The target was the translesion error-prone DNA polymerase V autoproteolytic subunit from a Chitinophagaceae bacterium.

Target sequence: MNTPLPDFQSIGSVSAGFPSPAADYAEEDIDLKKYLQPNPTSIYLARVKGDSMVNAHIPNDSIVVIDKSIKAKNNSIVVATLNGERLIKTYVQTHAGTFLEPSNPSYVPIRIDEDTDFSIWGVVTHVIVKLQQ

Starting antibody Fv, numbered sequentially along each chain: VH: DVQLQESGPSLVKPSQTLSLTCSVTGDSVSSGYWSWIRKFPGNRLEYMGYVYYNGVRLYNPSLKSRISITRDTSKNQYYLDLNSVTTEDTATYYCANGLFNYWGQGTLVTVSA VL: DIVLTQSPATLSVTPGNSVSLSCRASQSVRIWVHWYQQKSHESPRLLIKAASTLASGIPSRFSGSGSGTDFTLSINSVETEDFGMYFCQQLMGPGYTFGGGTKLEIK

This is the structural model for those sequences.
Amino acid sequence: MNTPLPDFQSIGSVSAGFPSPAADYAEEDIDLKKYLQPNPTSIYLARVKGDSMVNAHIPNDSIVVIDKSIKAKNNSIVVATLNGERLIKTYVQTHAGTFLEPSNPSYVPIRIDEDTDFSIWGVVTHVIVKLQQ
Amino acid sequence: DVQLQESGPSLVKPSQTLSLTCSVTGDSVSSGYWSWIRKFPGNRLEYMGYVYYNGVRLYNPSLKSRISITRDTSKNQYYLDLNSVTTEDTATYYCANGLFNYWGQGTLVTVSA
Amino acid sequence: DIVLTQSPATLSVTPGNSVSLSCRASQSVRIWVHWYQQKSHESPRLLIKAASTLASGIPSRFSGSGSGTDFTLSINSVETEDFGMYFCQQLMGPGYTFGGGTKLEIK
Repeated sequence: MNTPLPDFQSIGSVSAGFPSPAADYAEEDIDLKKYLQPNPTSIYLARVKGDSMVNAHIPNDSIVVIDKSIKAKNNSIVVATLNGERLIKTYVQTHAGTFLEPSNPSYVPIRIDEDTDFSIWGVVTHVIVKLQQ
Repeated sequence: DVQLQESGPSLVKPSQTLSLTCSVTGDSVSSGYWSWIRKFPGNRLEYMGYVYYNGVRLYNPSLKSRISITRDTSKNQYYLDLNSVTTEDTATYYCANGLFNYWGQGTLVTVSA
Repeated sequence: DIVLTQSPATLSVTPGNSVSLSCRASQSVRIWVHWYQQKSHESPRLLIKAASTLASGIPSRFSGSGSGTDFTLSINSVETEDFGMYFCQQLMGPGYTFGGGTKLEIK
């Protein structure tokens, strides 16, 4: 017999900009389990190593939530396998070809062509960043 | 500090293979991208291609049938081979890292009989 | 496939004045244009990464803007050491093509 995990508590919304004193509506509680894992059999977590996605708000040592059930489309952030290496990039499709694009100007896009051992493992849906210690 | 240095022949006869070496210090060719670029008379630059550390290569389509870029991690060098050269391949050849922030000094290669 | 057209081919300027150099791509390259300076008998020098990011060690009088097909390199208050050739390069399409260059020369 297992004790269920406790629910997360929510305080509603907090302002991160200019306050609006005329706003008067109720916010729904935050259910972290439902928010992160709508389909738990397809959801995986991975820790990010490196900074090539930092301008997409995915810094080094963050945790990404990956959904294998979502089909990647243009501009999806994906976890992909490229010649046996697992990496996180933006999946970009153009008339000039298919690319794995970084979100950091200190890196360059990686072109995917017919000689490349490439597969998309899953689509990144969320990032979790620890802000304290 | 990263440094790149081209070496090889300054004169090659038509129909032969142009072979150049880039020696790298301050970084390892076993990581990142390693590129070749050339500059023709008249100030026209052409990207030739790269080798990526995991063995992936990208070549300019105009050169794909006759270019090969390889590396030797034990010597920390990478190489350009350009087959079947003509006088139109006369250019200054540069090696550069994949971020293009470090370039070799360039080496002029003349193709003539 | 992707052609970069730089204009003007030559730009004459008195030191202290500001200039803008154009690079137009035949297809969208999103933000993936680099800008280079090349002086006589020197290797290319990276100025701007990904349309607008200033490369390390480059003076703040250089700036870049644009996305898609239209890109601009601006030099605020040109100095005598800025004269030389300027090239754009795209890093999205096959061949990572360069533009034909703009020569910046003293007026």

Every structure and binding outcome described here was computed, and none was measured.

The first candidate changed heavy-chain Tyr50 to Leu and light-chain Thr53 to Tyr. It scored level with the starting design, which remained the reference, the best design so far. In CDR-H2, Tyr50 had made no steady target contact, and Leu only grazed target Val108. In CDR-L2, the new Tyr lay against target Pro105, as Thr had. Heavy-chain Tyr53 meanwhile lost its hydrogen bond and packing with target Glu85. Opposing effects could have been hidden within the pair.

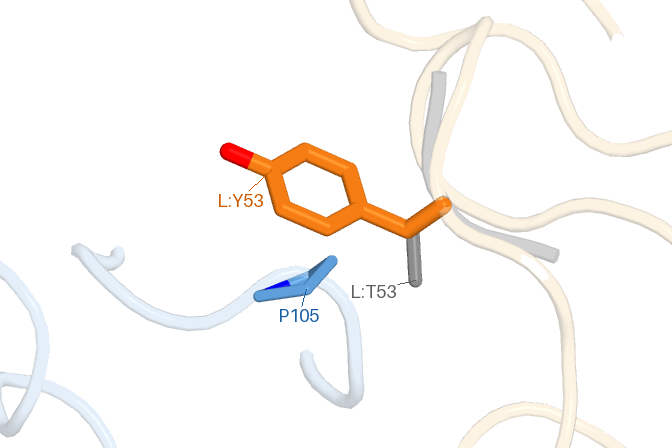
Light-chain Thr53 to Tyr beside target Pro105, with the old side chain in gray, the new one in orange and the target in blue. Throughout, dashed lines are the polar contacts of just the one model drawn; some don't hold up in repeat predictions, and the text doesn't count them.

Changing heavy-chain Ser31 to Arg left predicted affinity about the same, and the reference stood. Neither side chain at this CDR-H1 position held a steady contact, so the added charge had no evident partner. Elsewhere, heavy-chain Asn54 gained a hydrogen bond to the backbone of target Leu82, and heavy-chain Lys64 a salt bridge with target Asp115, without apparent benefit.

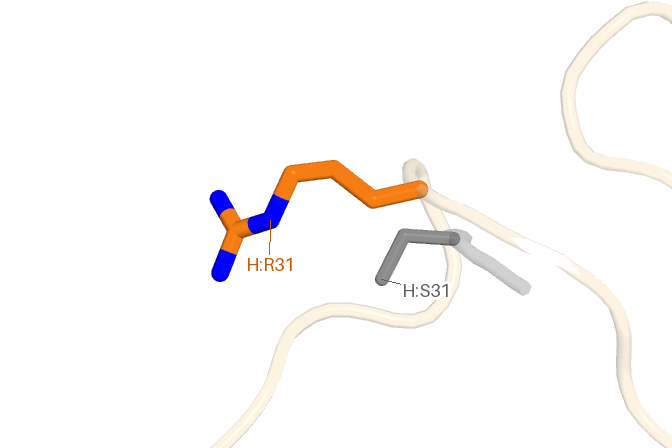
Heavy-chain Ser31 to Arg, with no target residue near enough to draw.

With heavy-chain Gly98 to Thr and light-chain Tyr96 to His, the modelled interface improved, and this candidate became the reference. Gly98 in CDR-H3 had brushed target Val108, and Tyr96 in CDR-L3 had hydrogen-bonded to the backbone of target Pro109. Neither replacement made a steady contact. Heavy-chain Tyr52 now packed against target Ile110, while heavy-chain Val56 left target Asn83. The loops may have settled into a better fit, but neither substitution could be credited alone.

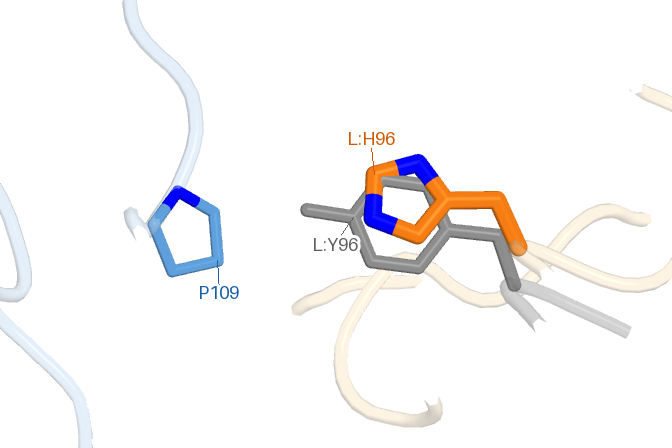
Light-chain Tyr96 to His near target Pro109.

The next candidate combined light-chain Arg30 to Glu with light-chain Leu91 to Ile. Computed binding went down sharply, and both were discarded. Arg30 in CDR-L1 had rested on target Val92 and formed a salt bridge with target Glu101, whereas Glu put a negative charge beside that same carboxylate. Ile91 in CDR-L3 preserved Leu's packing on target Val108 and Pro109. Light-chain Trp32 also lost its packing on target Glu101, and light-chain Lys49 its packing on target Pro105. Charge repulsion was the likelier cause, although the pair did not isolate it.

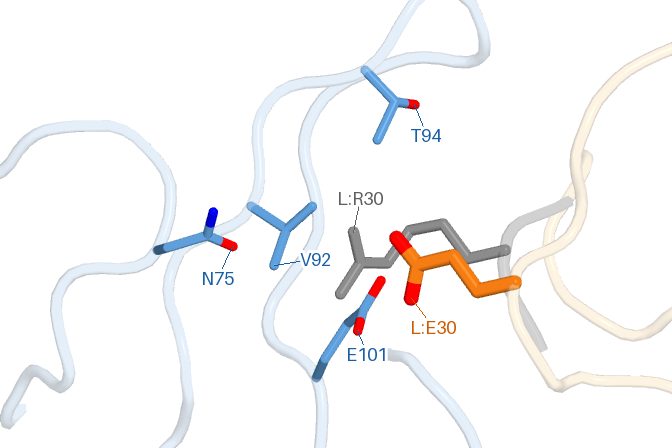
Light-chain Arg30 to Glu among target Asn75, Val92, Thr94 and Glu101.

Light-chain Gly93 to Ser scored below the reference and was dropped. Gly had lightly touched target Arg111, Ser made no steady contact, and heavy-chain Tyr52 came away from target Ile110. Glycine allows backbone angles that other residues find costly, so this CDR-L3 position may have needed that freedom.

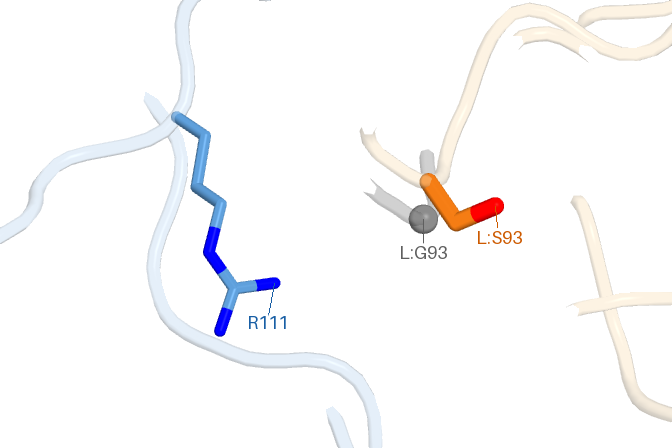
Light-chain Gly93 to Ser near target Arg111.

A candidate carrying heavy-chain Tyr33 to Asn and heavy-chain Tyr52 to Phe was expected to be a much weaker binder and was set aside. The Tyr33 ring in CDR-H1 had covered target Val108, with which the small, polar Asn made no steady contact. In CDR-H2, Phe52 only skimmed target Ile110, where Tyr had packed. Heavy-chain Val56 returned to target Asn83. Poorer coverage of two hydrophobic side chains plausibly explained the loss, though each substitution's share was unknown.

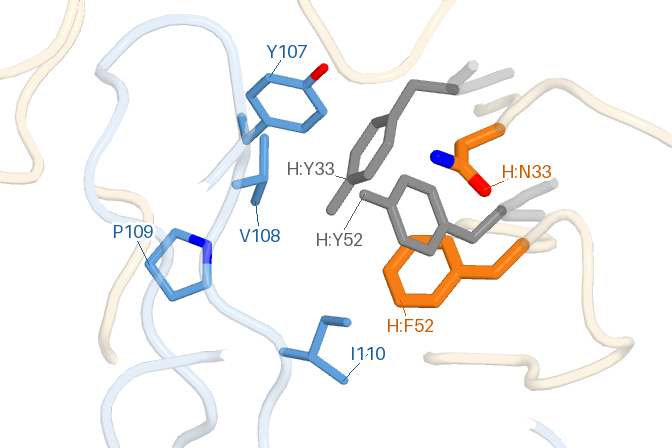
Heavy-chain Tyr33 to Asn and Tyr52 to Phe beside target Tyr107, Val108, Pro109 and Ile110.

When light-chain Thr53 was changed to Phe, predicted affinity decreased, so Thr stayed. Both residues packed against target Pro105, and the contacts did not explain the decline. Rings often stack well on proline, yet neither this Phe nor the earlier Tyr, tested with another substitution, had brought a gain.

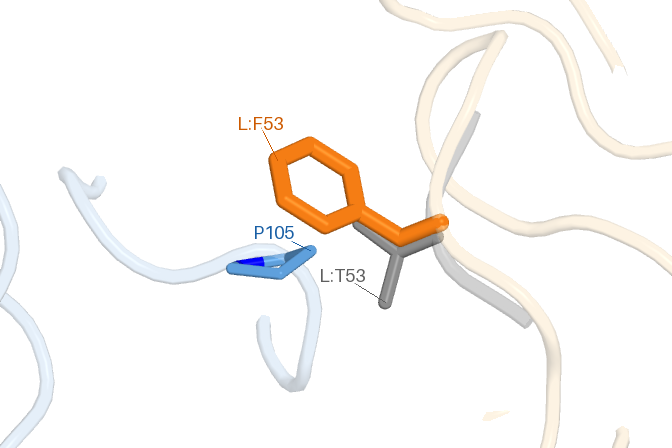
Light-chain Thr53 to Phe beside target Pro105.

Light-chain Arg30 to Tyr made the modelled interface deteriorate severely and was rejected. The complex could no longer be placed with confidence, so no new contacts could be read. A neutral ring could not reproduce Arg's salt bridge with target Glu101, and it may also have fitted poorly beside target Val92.

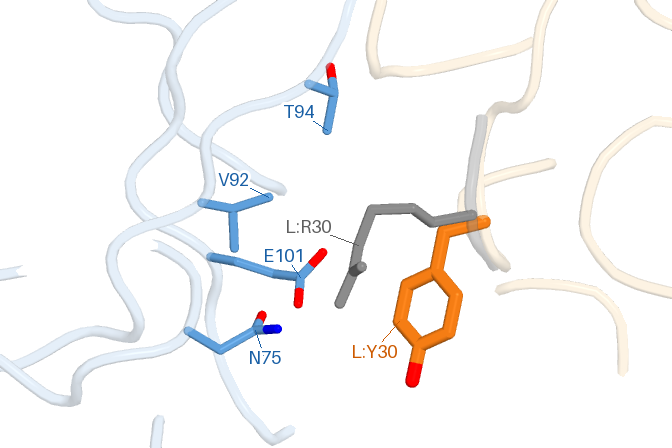
Light-chain Arg30 to Tyr with target Asn75, Val92, Thr94 and Glu101.

Computed binding went down with light-chain Ala50 to Leu, and the reference was kept. Like Ala, Leu in CDR-L2 sat against target Pro105. However, light-chain Lys49 lost its packing on that proline and its hydrogen bond to target Ser106, and light-chain Trp32 left target Pro102. New contacts from light-chain Gln27 to target His95 and from heavy-chain Val56 to target Asn83 did not compensate. The larger side chain probably pushed the target loop away from its other partners.

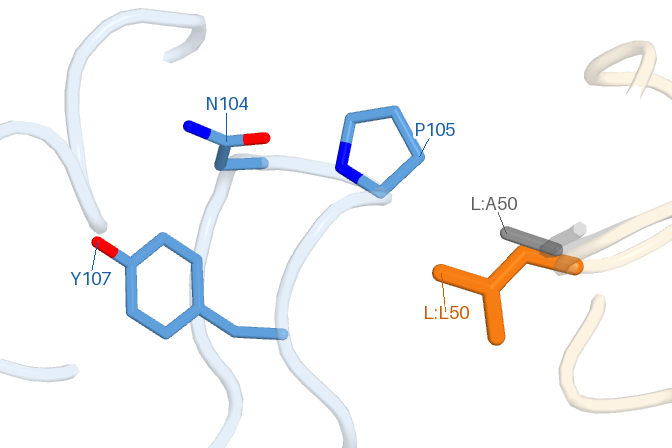
Light-chain Ala50 to Leu near target Asn104, Pro105 and Tyr107.

The candidate with light-chain Leu91 to Arg scored below the reference and went no further. Leu had packed on both target Val108 and Pro109, while Arg kept only Val108. Heavy-chain Val56 again reached target Asn83. This nonpolar patch seemed to suit a compact hydrocarbon side chain better than a long, charged one.

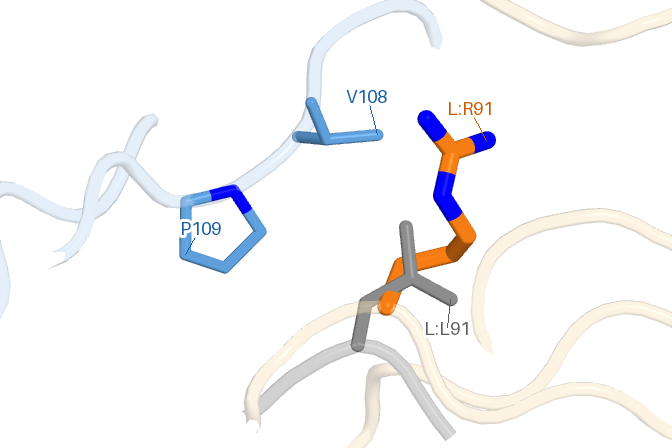
Light-chain Leu91 to Arg beside target Val108 and Pro109.

Changing light-chain Trp32 to Asp caused a large decrease in predicted affinity, and Trp was retained. Its indole in CDR-L1 had hydrogen-bonded to target Glu101 and packed against target Glu101, Pro102 and Pro109. With Asp, no reliable binding arrangement emerged. The substitution removed a broad ring surface and a hydrogen-bond donor while adding negative charge near a glutamate, and any of these could have contributed.

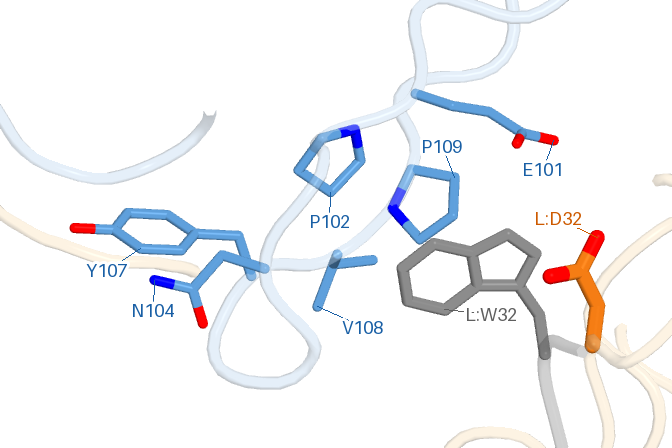
Light-chain Trp32 to Asp with target Glu101, Pro102, Asn104, Tyr107, Val108 and Pro109.

Light-chain Arg30 to Val was expected to give a weaker binder and was not adopted. Val made only glancing contact with target Glu101, losing the salt bridge and the packing on target Val92, while heavy-chain Val56 regained target Asn83. The decline was milder than with Tyr or the Glu-containing pair. All three results suggested a need for Arg's reach and positive charge, with a small neutral residue the least disruptive replacement.

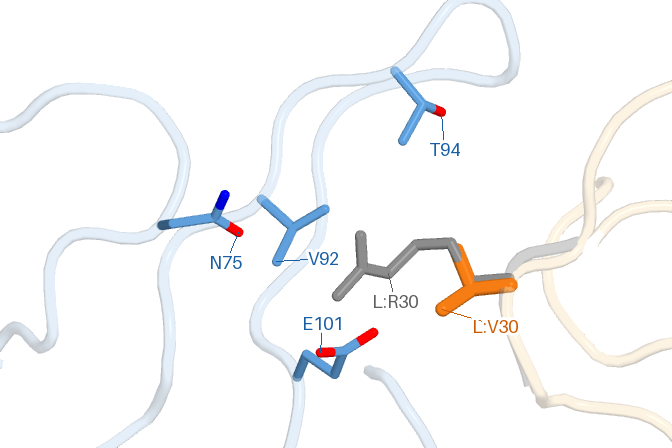
Light-chain Arg30 to Val among target Asn75, Val92, Thr94 and Glu101.

With light-chain Ile31 to Gln, predicted affinity increased, and the candidate became the reference. Ile in CDR-L1 had made no steady contact, whereas Gln just reached target Glu101. A polar amide may have suited the edge of this charged site better than a hydrocarbon, though so light a contact explained little.

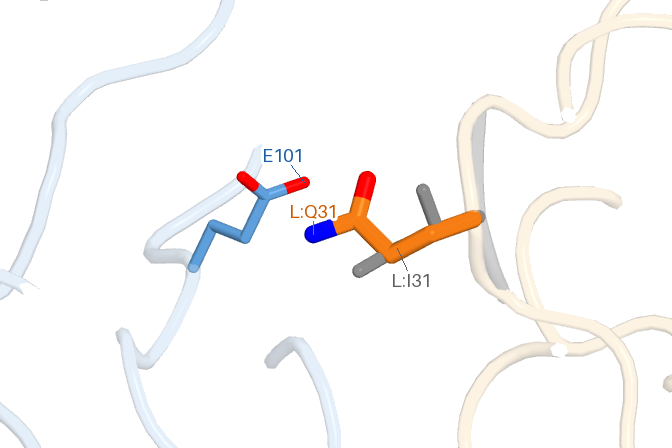
Light-chain Ile31 to Gln near target Glu101.

Light-chain Pro94 to Ser scored above that reference and replaced it. Pro in CDR-L3 had packed against target Arg111, which Ser only brushed. The backbone hydrogen bond to that arginine moved from light-chain Met92 to Gly93, and Met92 gained packing on target Pro109. Removing proline's constraint may have let the loop seat itself better.

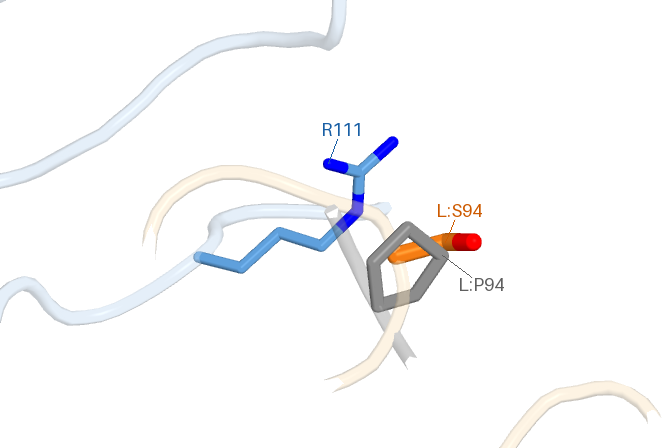
Light-chain Pro94 to Ser beside target Arg111.

Heavy-chain Phe100 to Lys together with light-chain Leu54 to Arg left computed binding essentially unchanged, and neither was kept. These CDR-H3 and CDR-L2 positions had no steady target contact before or after, so the added positive charges apparently found no partner.

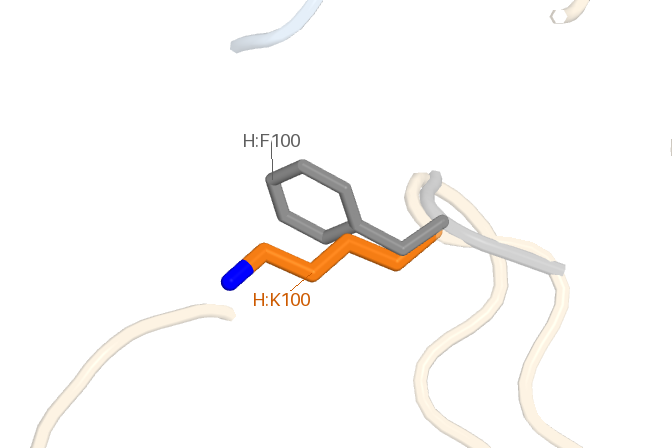
Heavy-chain Phe100 to Lys, with no target residue within drawing range.

The best design overall carried heavy-chain Gly98 to Thr and light-chain Ile31 to Gln, Pro94 to Ser and Tyr96 to His. It scored far above the starting design, and its interface was predicted with confidence.

Final sequence: VH: DVQLQESGPSLVKPSQTLSLTCSVTGDSVSSGYWSWIRKFPGNRLEYMGYVYYNGVRLYNPSLKSRISITRDTSKNQYYLDLNSVTTEDTATYYCANTLFNYWGQGTLVTVSA VL: DIVLTQSPATLSVTPGNSVSLSCRASQSVRQWVHWYQQKSHESPRLLIKAASTLASGIPSRFSGSGSGTDFTLSINSVETEDFGMYFCQQLMGSGHTFGGGTKLEIK

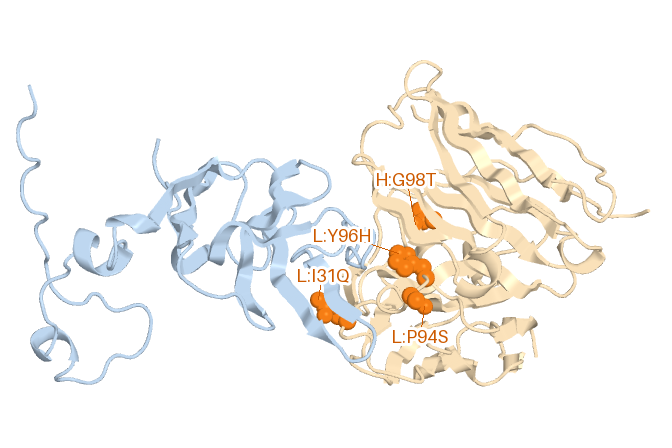
The whole final complex, with the target in pale blue, the binder in pale orange and side chains that differ from the start as orange spheres.

Against this target, the predictions favored a long, positive side chain at light-chain position 30 and a large aromatic hydrogen-bond donor at light-chain position 32, supplied by Arg and Trp and both engaging target Glu101. They also favored covering the target's nonpolar Val108, Pro109 and Ile110 with heavy-chain Tyr33, Tyr52 and Leu99 and light-chain Leu91 and Met92. Target Pro105 was best met by small residues, light-chain Ala50 and Thr53, leaving light-chain Lys49 able to hydrogen-bond to target Ser106. Heavy-chain Tyr53 and Asn54 added hydrogen bonds to target Glu85, though their importance was not tested directly.

Around this core, the predictions preferred polar Gln at light-chain position 31, a pliable light-chain Gly93 and Ser94 near target Arg111, and heavy-chain Thr98 paired with light-chain His96. They disfavored negative charge near target Glu101, extra bulk against target Pro105, and charged or small polar replacements over target Val108. Positive charge added away from the interface brought no predicted gain.